# One Swap at a Time: A Nanobody Against PduH

The target is the propanediol utilization protein PduH from Eubacteriales.

Target sequence: MNASQIAMTKPTVHVLCSPDVPEKAFWQLLYGMEEEGIPCETWTKMEGDALSMAWEGAQASRLGVGVGMDGQDAVLHVSKFDFGQPLFRIPVRSAGQVRILGANAARLVKKLPLKPLEGR

Starting nanobody, numbered straight along the chain: EVQLVESGGGQVETGGSLRLSCQASGSDFDLYSFAWFRQRPGKEREFVATILRSSNYITYGSSVKGRFTISRDNAKSTVYLQMNSLKPEDTAVYYCYAERYLRGSWGQGTQVTVSS

Computed backbone of the complex, before any changes:
Amino acid sequence: MNASQIAMTKPTVHVLCSPDVPEKAFWQLLYGMEEEGIPCETWTKMEGDALSMAWEGAQASRLGVGVGMDGQDAVLHVSKFDFGQPLFRIPVRSAGQVRILGANAARLVKKLPLKPLEGR
Amino acid sequence: EVQLVESGGGQVETGGSLRLSCQASGSDFDLYSFAWFRQRPGKEREFVATILRSSNYITYGSSVKGRFTISRDNAKSTVYLQMNSLKPEDTAVYYCYAERYLRGSWGQGTQVTVSS
């Protein structure tokens, strides 16, 4: 694969959200990720919970990192982890923690130290 | 706001093929992810296929997997749905949907009718 083909299909962190995700939480996640400079793609899923969507996003992402968000939780997952054992699971309405979750998704990709999170 | 116009619908016999097009207007086509939905007579709108901005994430509804193919051409600002092996159950209005930052826009739809 030449450099031009690689540049045309930049890998991203996948963020899958249910329709009931609070808008504030969604933007806080994105702000956290953008502050760390890693691109993401977002999509609304009509089925699934935060855990299943985070795992699905991690499996599909060439960066191996996925986030799932529903009306209850935000979950950060890694493609090499077991389905039921995500890296972090936090309440979706904890906006400051959701921003840190986004930053940690990017830091995981960059192999930087993760910021502390409460919850899992 | 992106505006979407579907085309390519029509009448076709069982086993036939159609290709739907969704023309998007706007300079930001590359930033959107797209889906096709359909509404069969008397049913709620249902998911058909999704293609994300990077084209690395494509999914299909179970009833169309293996028969339908979604694709996008960023240079033409167009999303396609190739529909093969059509069945009468595929008769529906097909809608293009575009999403950016969880905010979506819908086209007005194109009718597909599959006769026995």

Every structure and every binding outcome below is a computed prediction; nothing here was measured.

## Round 1: L52D

Problem: The starting design is the first template. Its L52, in CDR2, rests against the target's E41 and W43. The swap puts a short, negatively charged aspartate there. Would one anticipate the L52D variant to bind the target less well than the template?

Solution: Yes, the prediction is for much weaker binding, and the template stays as it was. The model finds no reliable placement for D52. A likely reason is charge: aspartate gives up leucine's greasy contact with W43 and brings a negative group near the target's own negative E41.

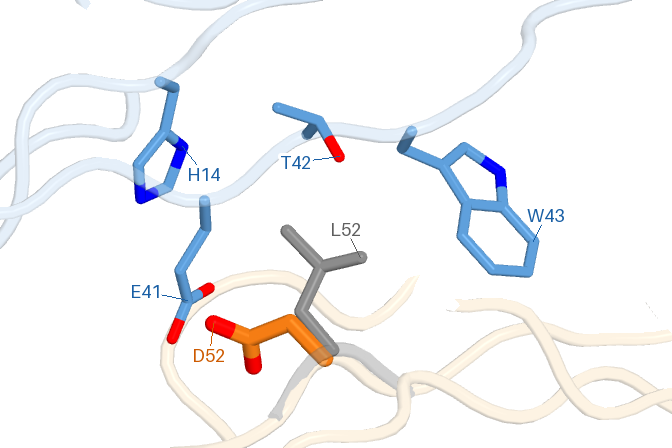
L52D laid onto the earlier design's pose, with the old side chain in gray, the new one in orange and the target's H14, E41, T42 and W43 in blue. Dashes in these pictures mark polar contacts in a single prediction; some don't hold up in repeat predictions, and the text doesn't count them.

## Round 2: F34W

Problem: F34, in CDR1, only grazes the target's W43. The swap trades one aromatic side chain for a larger one. How does F34W change affinity for the target?

Solution: It is predicted to leave it about unchanged, so the template is kept. W34 also just brushes W43. Elsewhere, the binder's N56 side chain picks up a hydrogen bond to the backbone of the target's K10, with no predicted benefit overall. The likely reason for the tie is that one marginal aromatic contact replaces another.

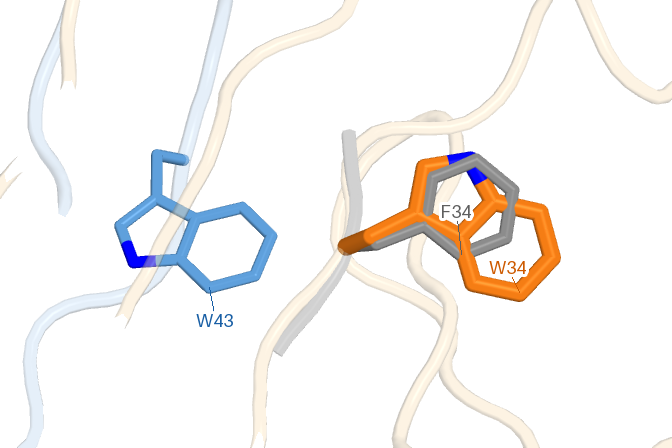
F34W, with the target's W43 drawn.

## Round 3: R53A and N56S

Problem: Two CDR2 residues change together. R53 forms a salt bridge with the target's E41, lies against it, and hydrogen-bonds to the backbone of C40. N56 comes only marginally near the target's R62. Is binding lost with R53A plus N56S?

Solution: No, predicted binding is gained, and the pair joins the template. A53 now hydrogen-bonds to E41 through its own backbone, while the S56 side chain hydrogen-bonds to the target's H14. These new polar contacts may repay the lost salt bridge, but the round cannot say which swap matters more.

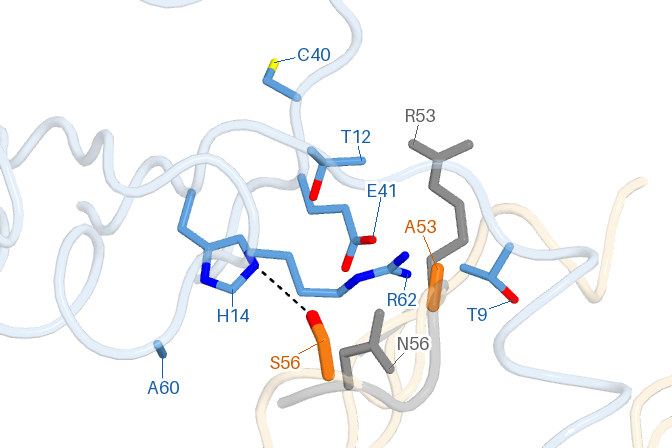
R53A and N56S, with the target's T9, T12, H14, C40, E41, A60 and R62 drawn.

## Round 4: A53N

Problem: In the current template, A53 offers the target's E41 a backbone hydrogen bond and very little side chain. Asparagine is larger and polar. Is binding impaired by A53N?

Solution: Yes, it is predicted to be impaired, and A53 stays. N53 leans on E41, but the backbone hydrogen bond is no longer seen. The extra bulk probably costs that bond without an equal return.

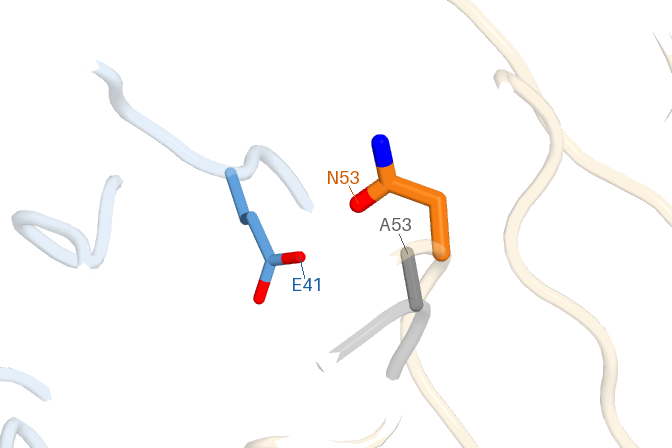
A53N, with the target's E41 drawn.

## Round 5: S54L and E99L

Problem: Two polar residues become leucine. S54, in CDR2, hydrogen-bonds to the target's E41 through both backbone and side chain. E99, in CDR3, lies along W43 and T44 and hydrogen-bonds to T44, including its backbone. Say whether S54L with E99L hurts or helps the binder's binding to the target.

Solution: The pair hurts, by a wide margin in the prediction, and the template is unchanged. Neither leucine gets a placement the model trusts. Leucine's side chain cannot hydrogen-bond, which probably matters at both sites, though the damage cannot be divided between them.

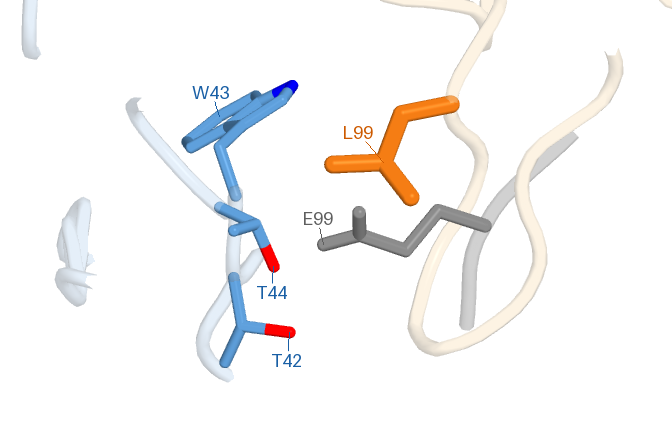
E99L, with the target's T42, W43 and T44 drawn.

## Round 6: F34M

Problem: Position 34 in CDR1 comes up again. F34 makes only a glancing contact with the target's W43, and this swap replaces the ring with a flexible, unbranched side chain. Say we engineered F34M into the binder. Gain, loss, or no real change in binding?

Solution: A gain is predicted, and M34 enters the template. M34 itself has no lasting contact with the target. Instead, two other binder residues gain hydrogen bonds: S33 to the backbone of T42, and Y57 to K45. The benefit may therefore be indirect, with the change in side-chain shape letting other residues settle better.

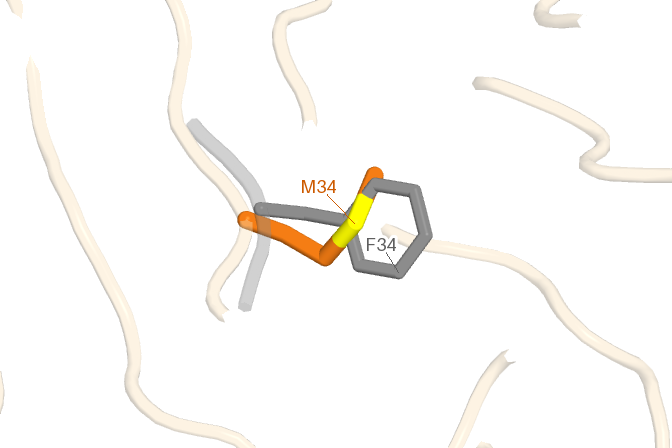
F34M, where no target residue is close enough to be drawn.

## Round 7: Y97Q

Problem: Y97, in CDR3, lays its aromatic side chain against the target's W43. Glutamine is polar and has no ring. Would one anticipate the Y97Q variant to bind the target less well than the template?

Solution: Yes, binding is predicted to be far weaker, so Y97 stays. Q97 keeps no stable contact, and the whole pose moves. S33 and A35 lose their contacts with W43, and S33 also loses its bond to T42. F37 reaches M46 and Y57 reaches W43, apparently without making up the loss. Losing an aromatic partner for W43 is the probable cause.

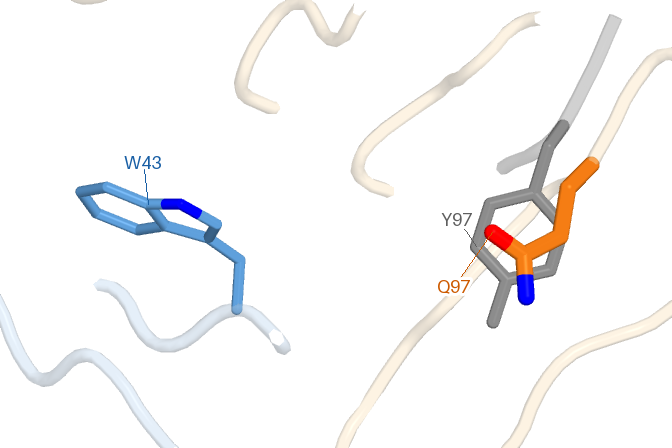
Y97Q, with the target's W43 drawn.

## Round 8: L102I

Problem: L102, in CDR3, sits among the target's C17, V21 and F26. Isoleucine has the same number of atoms but branches differently. How does L102I change affinity for the target?

Solution: It is predicted to leave it about the same, and the template keeps L102. I102 touches E23 and F26 instead. Similar size and greasiness likely explain why the change is tolerated.

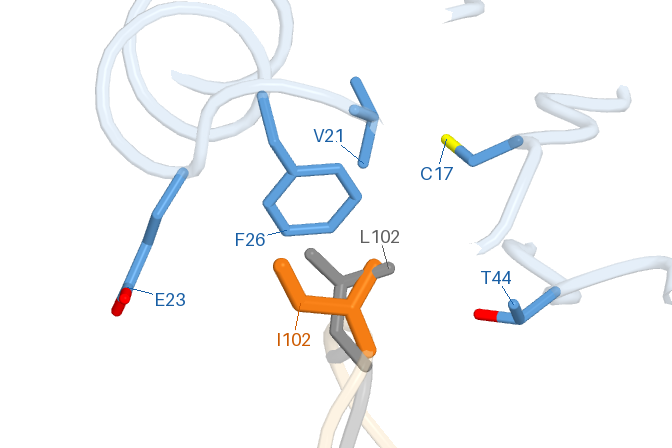
L102I, with the target's C17, V21, E23, F26 and T44 drawn.

## Round 9: Y101S and L102V

Problem: Two neighboring CDR3 residues shrink together. Y101 covers the target's F26, W27 and L30, while L102 meets C17, V21 and F26. Is binding lost with Y101S plus L102V?

Solution: Yes, predicted binding declines sharply, and the template stands. Neither new side chain has a dependable position. Both swaps remove bulk from a hydrophobic patch, so lost hydrophobic cover is the likely reason. How much each swap contributes is unknown.

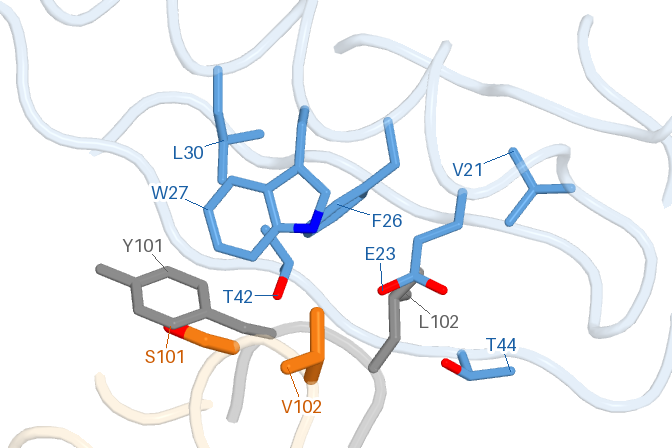
Y101S and L102V laid onto the earlier design's pose, with the target's V21, E23, F26, W27, L30, T42 and T44 drawn.

## Round 10: S54Y and L102F

Problem: Both swaps bring in large aromatic side chains. S54 hydrogen-bonds to the target's E41 through backbone and side chain; L102 nestles against C17, V21 and F26. Is binding impaired by S54Y with L102F?

Solution: Yes, it is predicted to be impaired, though not drastically, and the template is kept. Y54 keeps the backbone bond to E41, adds one to K10's backbone, and covers K10, T12 and E41. F102 adds P19 to its contacts. S55 also bonds to E41, but the pose shifts: S33 loses its bond to T42, S56 loses its bond to H14, and Y57 trades L16 for H14. The added bulk may cost more in displaced bonds than it earns, but the contacts do not settle the matter.

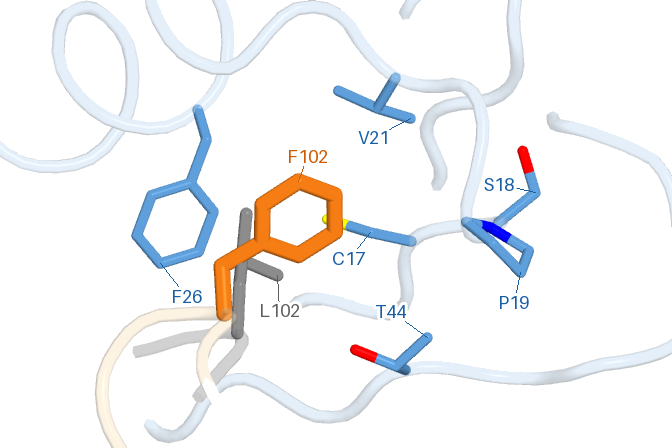
L102F, with the target's C17, S18, P19, V21, F26 and T44 drawn.

## Round 11: Y57M

Problem: Y57, in CDR2, lies against the target's L16, E56 and A60, and hydrogen-bonds to K45 and E56. Methionine is greasy and lacks the hydroxyl. Say whether Y57M hurts or helps the binder's binding to the target.

Solution: It hurts, and the predicted loss is large; Y57 remains. M57 touches H14, E56 and A60, but the bonds to K45 and E56 are gone, as is S33's bond to T42. Losing tyrosine's hydroxyl is a plausible reason.

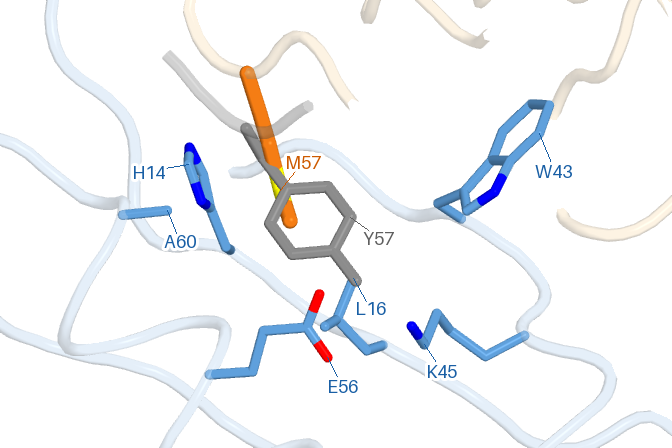
Y57M, with the target's H14, L16, W43, K45, E56 and A60 drawn.

## Round 12: Y57F and Y97R

Problem: Y57 keeps its ring but loses its hydroxyl, while Y97 becomes a long, positively charged arginine. In the template, Y57 bonds to the target's K45 and E56 and rests on L16, E56 and A60; Y97 lies on W43. Say we engineered Y57F and Y97R into the binder. Gain, loss, or no real change in binding?

Solution: A large loss is predicted, and neither swap is carried forward. F57 lands on W43, E56 and A60, and R97 holds on to nothing. The pose shifts, F37 meets M46, and the bonds from S33 to T42 and S56 to H14 vanish. A missing hydroxyl and a missing aromatic contact may both contribute, but this round cannot separate them.

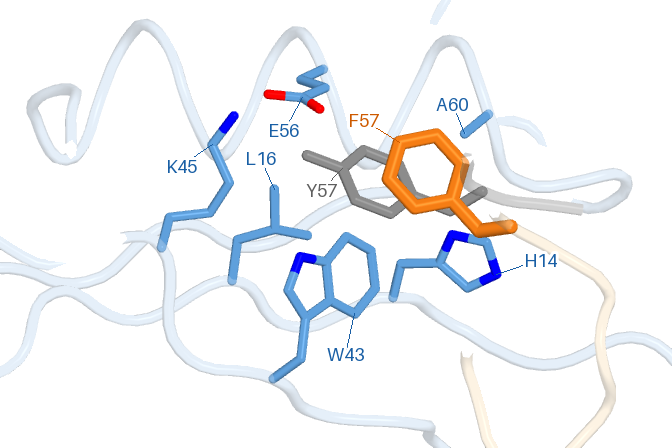
Y57F, with the target's H14, L16, W43, K45, E56 and A60 drawn.

## Round 13: T59V

Problem: T59, at the end of CDR2, has no lasting contact with the target. Valine is close in size but swaps a hydroxyl for a methyl. Would one anticipate the T59V variant to bind the target less well than the template?

Solution: Yes, the model predicts much weaker binding, so T59 stays. V59 merely skims the target's E56, while S33 loses its bond to T42 and Y57 its bond to K45. The lost polarity may disturb these residues indirectly, but the contacts do not fully explain so large a drop.

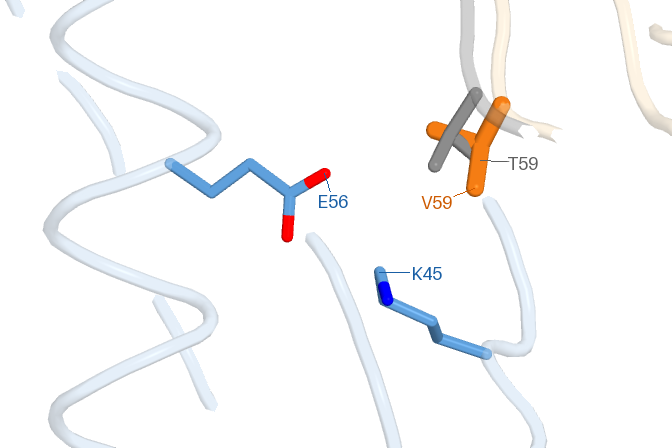
T59V, with the target's K45 and E56 drawn.

## Round 14: E99I

Problem: E99, in CDR3, runs along the target's W43 and T44 and hydrogen-bonds to T44 and its backbone. Isoleucine is uncharged and purely hydrophobic. How does E99I change affinity for the target?

Solution: It is predicted to lower it a great deal, and the template keeps E99. The model cannot place I99 with confidence. The likely reason is that isoleucine's side chain cannot supply the hydrogen bonds that glutamate makes to T44.

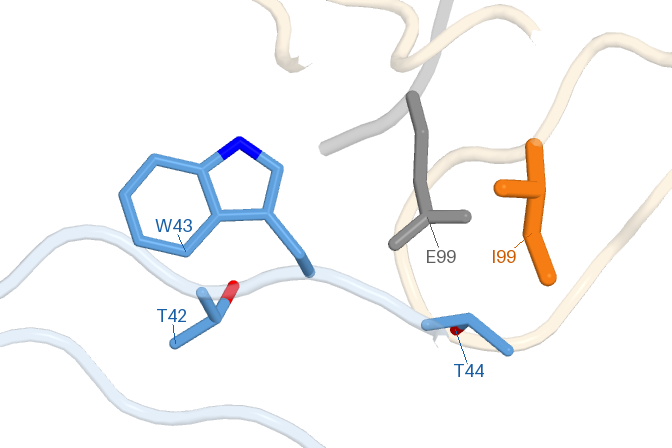
E99I, with the target's T42, W43 and T44 drawn.

## Round 15: Y57F

Problem: This swap removes only the hydroxyl of Y57, the CDR2 residue that bonds to the target's K45 and E56 and lies against L16, E56 and A60. Is binding lost with Y57F?

Solution: Yes, predicted binding declines steeply, and Y57 is retained. F57 rests on H14, E56 and A60 without hydrogen bonds, and S33 again lets go of T42. Because the ring survives, the hydroxyl itself is probably what counts.

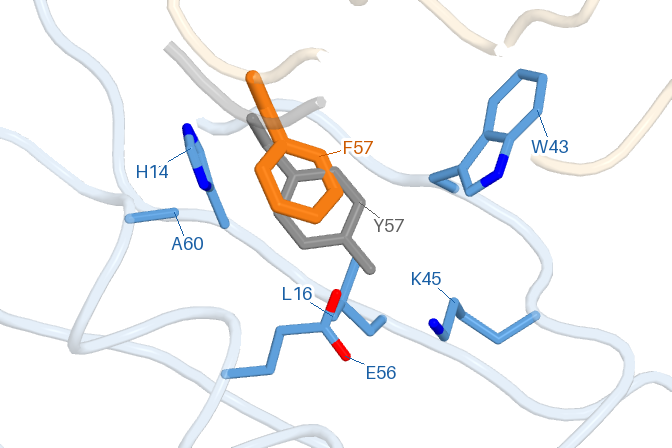
Y57F as a single swap, with the target's H14, L16, W43, K45, E56 and A60 drawn.

## Round 16: A53R

Problem: Arginine returns to position 53 of CDR2, now alongside S56 and M34. The template's A53 makes a backbone hydrogen bond to the target's E41. Is binding impaired by A53R?

Solution: Yes, badly impaired in the prediction, and A53 stays. R53 leans on E41, but neither the backbone bond nor a salt bridge appears. S33, S56 and Y57 lose their bonds to T42, H14 and K45, while F37 meets M46 and Y57 touches H14. Arginine's size probably disrupts this arrangement, despite a charge that should suit E41.

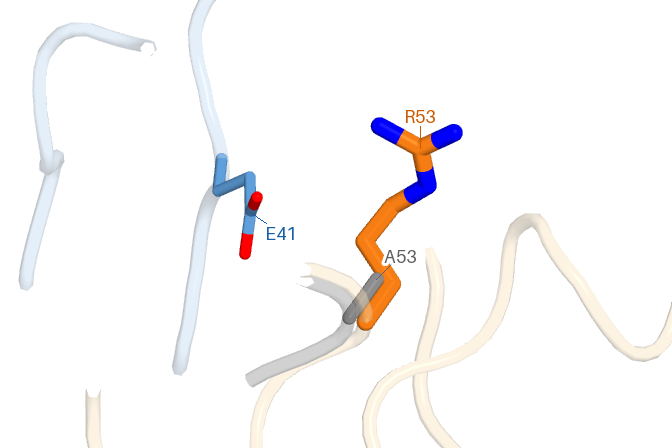
A53R, with the target's E41 drawn.

## Round 17: L31I

Problem: L31, in CDR1, has no stable contact with the target. The swap keeps its size and greasiness and moves only the branch point. Say whether L31I hurts or helps the binder's binding to the target.

Solution: It helps, according to the prediction, and I31 joins the template. Yet I31 has no lasting contact either, so the interface offers no direct explanation. An effect on the shape of the loop is possible but unproven.

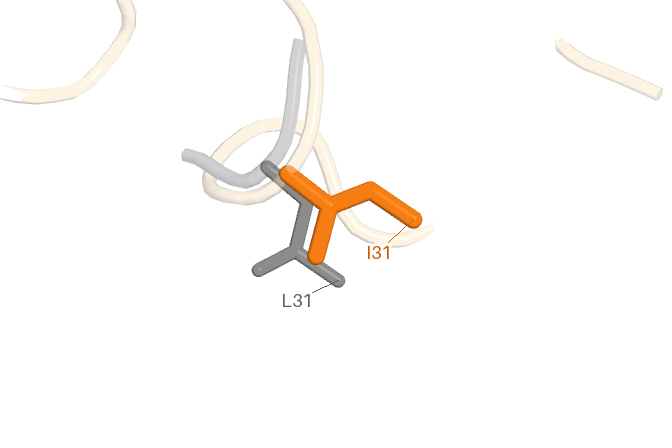
L31I, where no target residue is close enough to be drawn.

## Round 18: Y101E

Problem: Y101, in CDR3, spreads over the target's F26, W27 and L30. Glutamate would bring a negative charge to that patch. Say we engineered Y101E into the binder. Gain, loss, or no real change in binding?

Solution: A large loss is predicted, and Y101 stays. No trustworthy position emerges for E101. A charged side chain is probably a poor match for these hydrophobic neighbors.

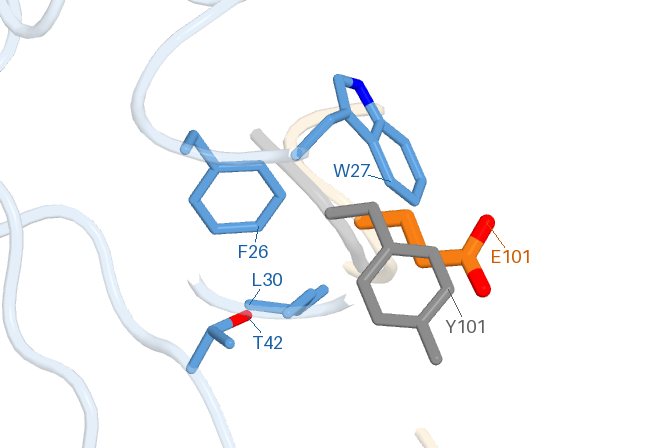
Y101E laid onto the earlier design's pose, with the target's F26, W27, L30 and T42 drawn.

## Round 19: S54G

Problem: In the current template, S54 of CDR2 makes backbone hydrogen bonds to the target's T9 and E41, plus a side-chain bond to E41. Glycine has no side chain to offer. Would one anticipate the S54G variant to bind the target less well than the template?

Solution: Yes, far weaker binding is predicted, and the template keeps S54. The model is unsure where G54 sits. The likely reason is the loss of the serine hydroxyl, and with it the side-chain bond to E41.

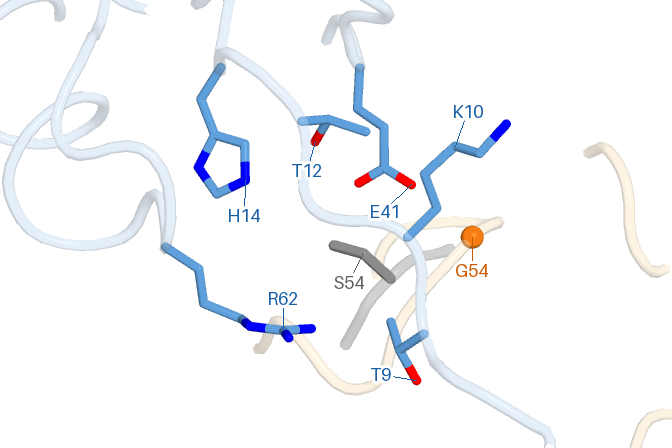
S54G, with the target's T9, K10, T12, H14, E41 and R62 drawn.

## The final design

The best design overall is the template from round 17, carrying L31I, F34M, R53A and N56S. It is predicted to bind far better than the starting nanobody.

Final sequence: EVQLVESGGGQVETGGSLRLSCQASGSDFDIYSMAWFRQRPGKEREFVATILASSSYITYGSSVKGRFTISRDNAKSTVYLQMNSLKPEDTAVYYCYAERYLRGSWGQGTQVTVSS

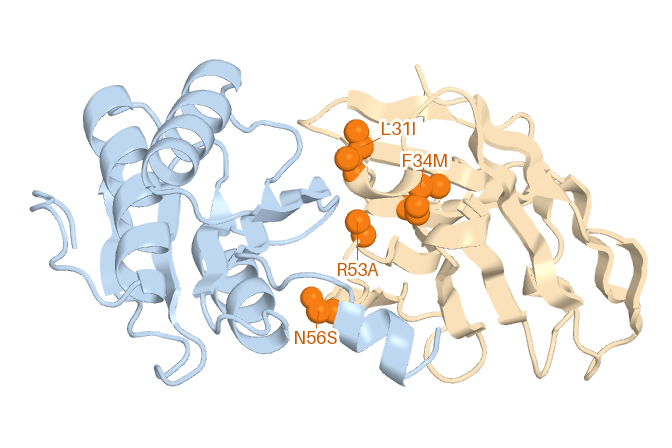
The whole final complex, with the target in pale blue, the binder in pale orange and the side chains that differ from the start as orange spheres.

## What this target wants from a binder

The predictions favor a binder that gathers around the target's W43. Y97 should stay aromatic: glutamine fares badly there alone, and arginine does so alongside another swap. L52 should stay hydrophobic, at least to the extent of avoiding aspartate. S33, A35 and T50 also touch W43, but were never varied.

Beside W43, polar precision appears to matter. E99 suits T44, and isoleucine is a poor substitute. S54 suits E41, and even glycine is predicted to be costly. Y57 seems to need its hydroxyl: phenylalanine, which keeps the ring, does badly, and so does methionine, which lacks both. The bond to E56 persists in the final design. At position 53, small is favored, since alanine outperforms both asparagine and arginine in the later templates. S56 bonds to H14, but its own share of the gain was never isolated.

On the patch around F26, W27 and L30, the predictions favor tyrosine at 101 and warn against a charge. Position 102 accepts leucine or isoleucine about equally; valine and phenylalanine appeared only in losing pairs, so their own effects stay open. Nearby, R103 forms a salt bridge with E23 and was not tested.

Finally, residues without direct contacts deserve care. M34 and I31 are favored and T59V is strongly disfavored, for reasons the interface only partly reveals.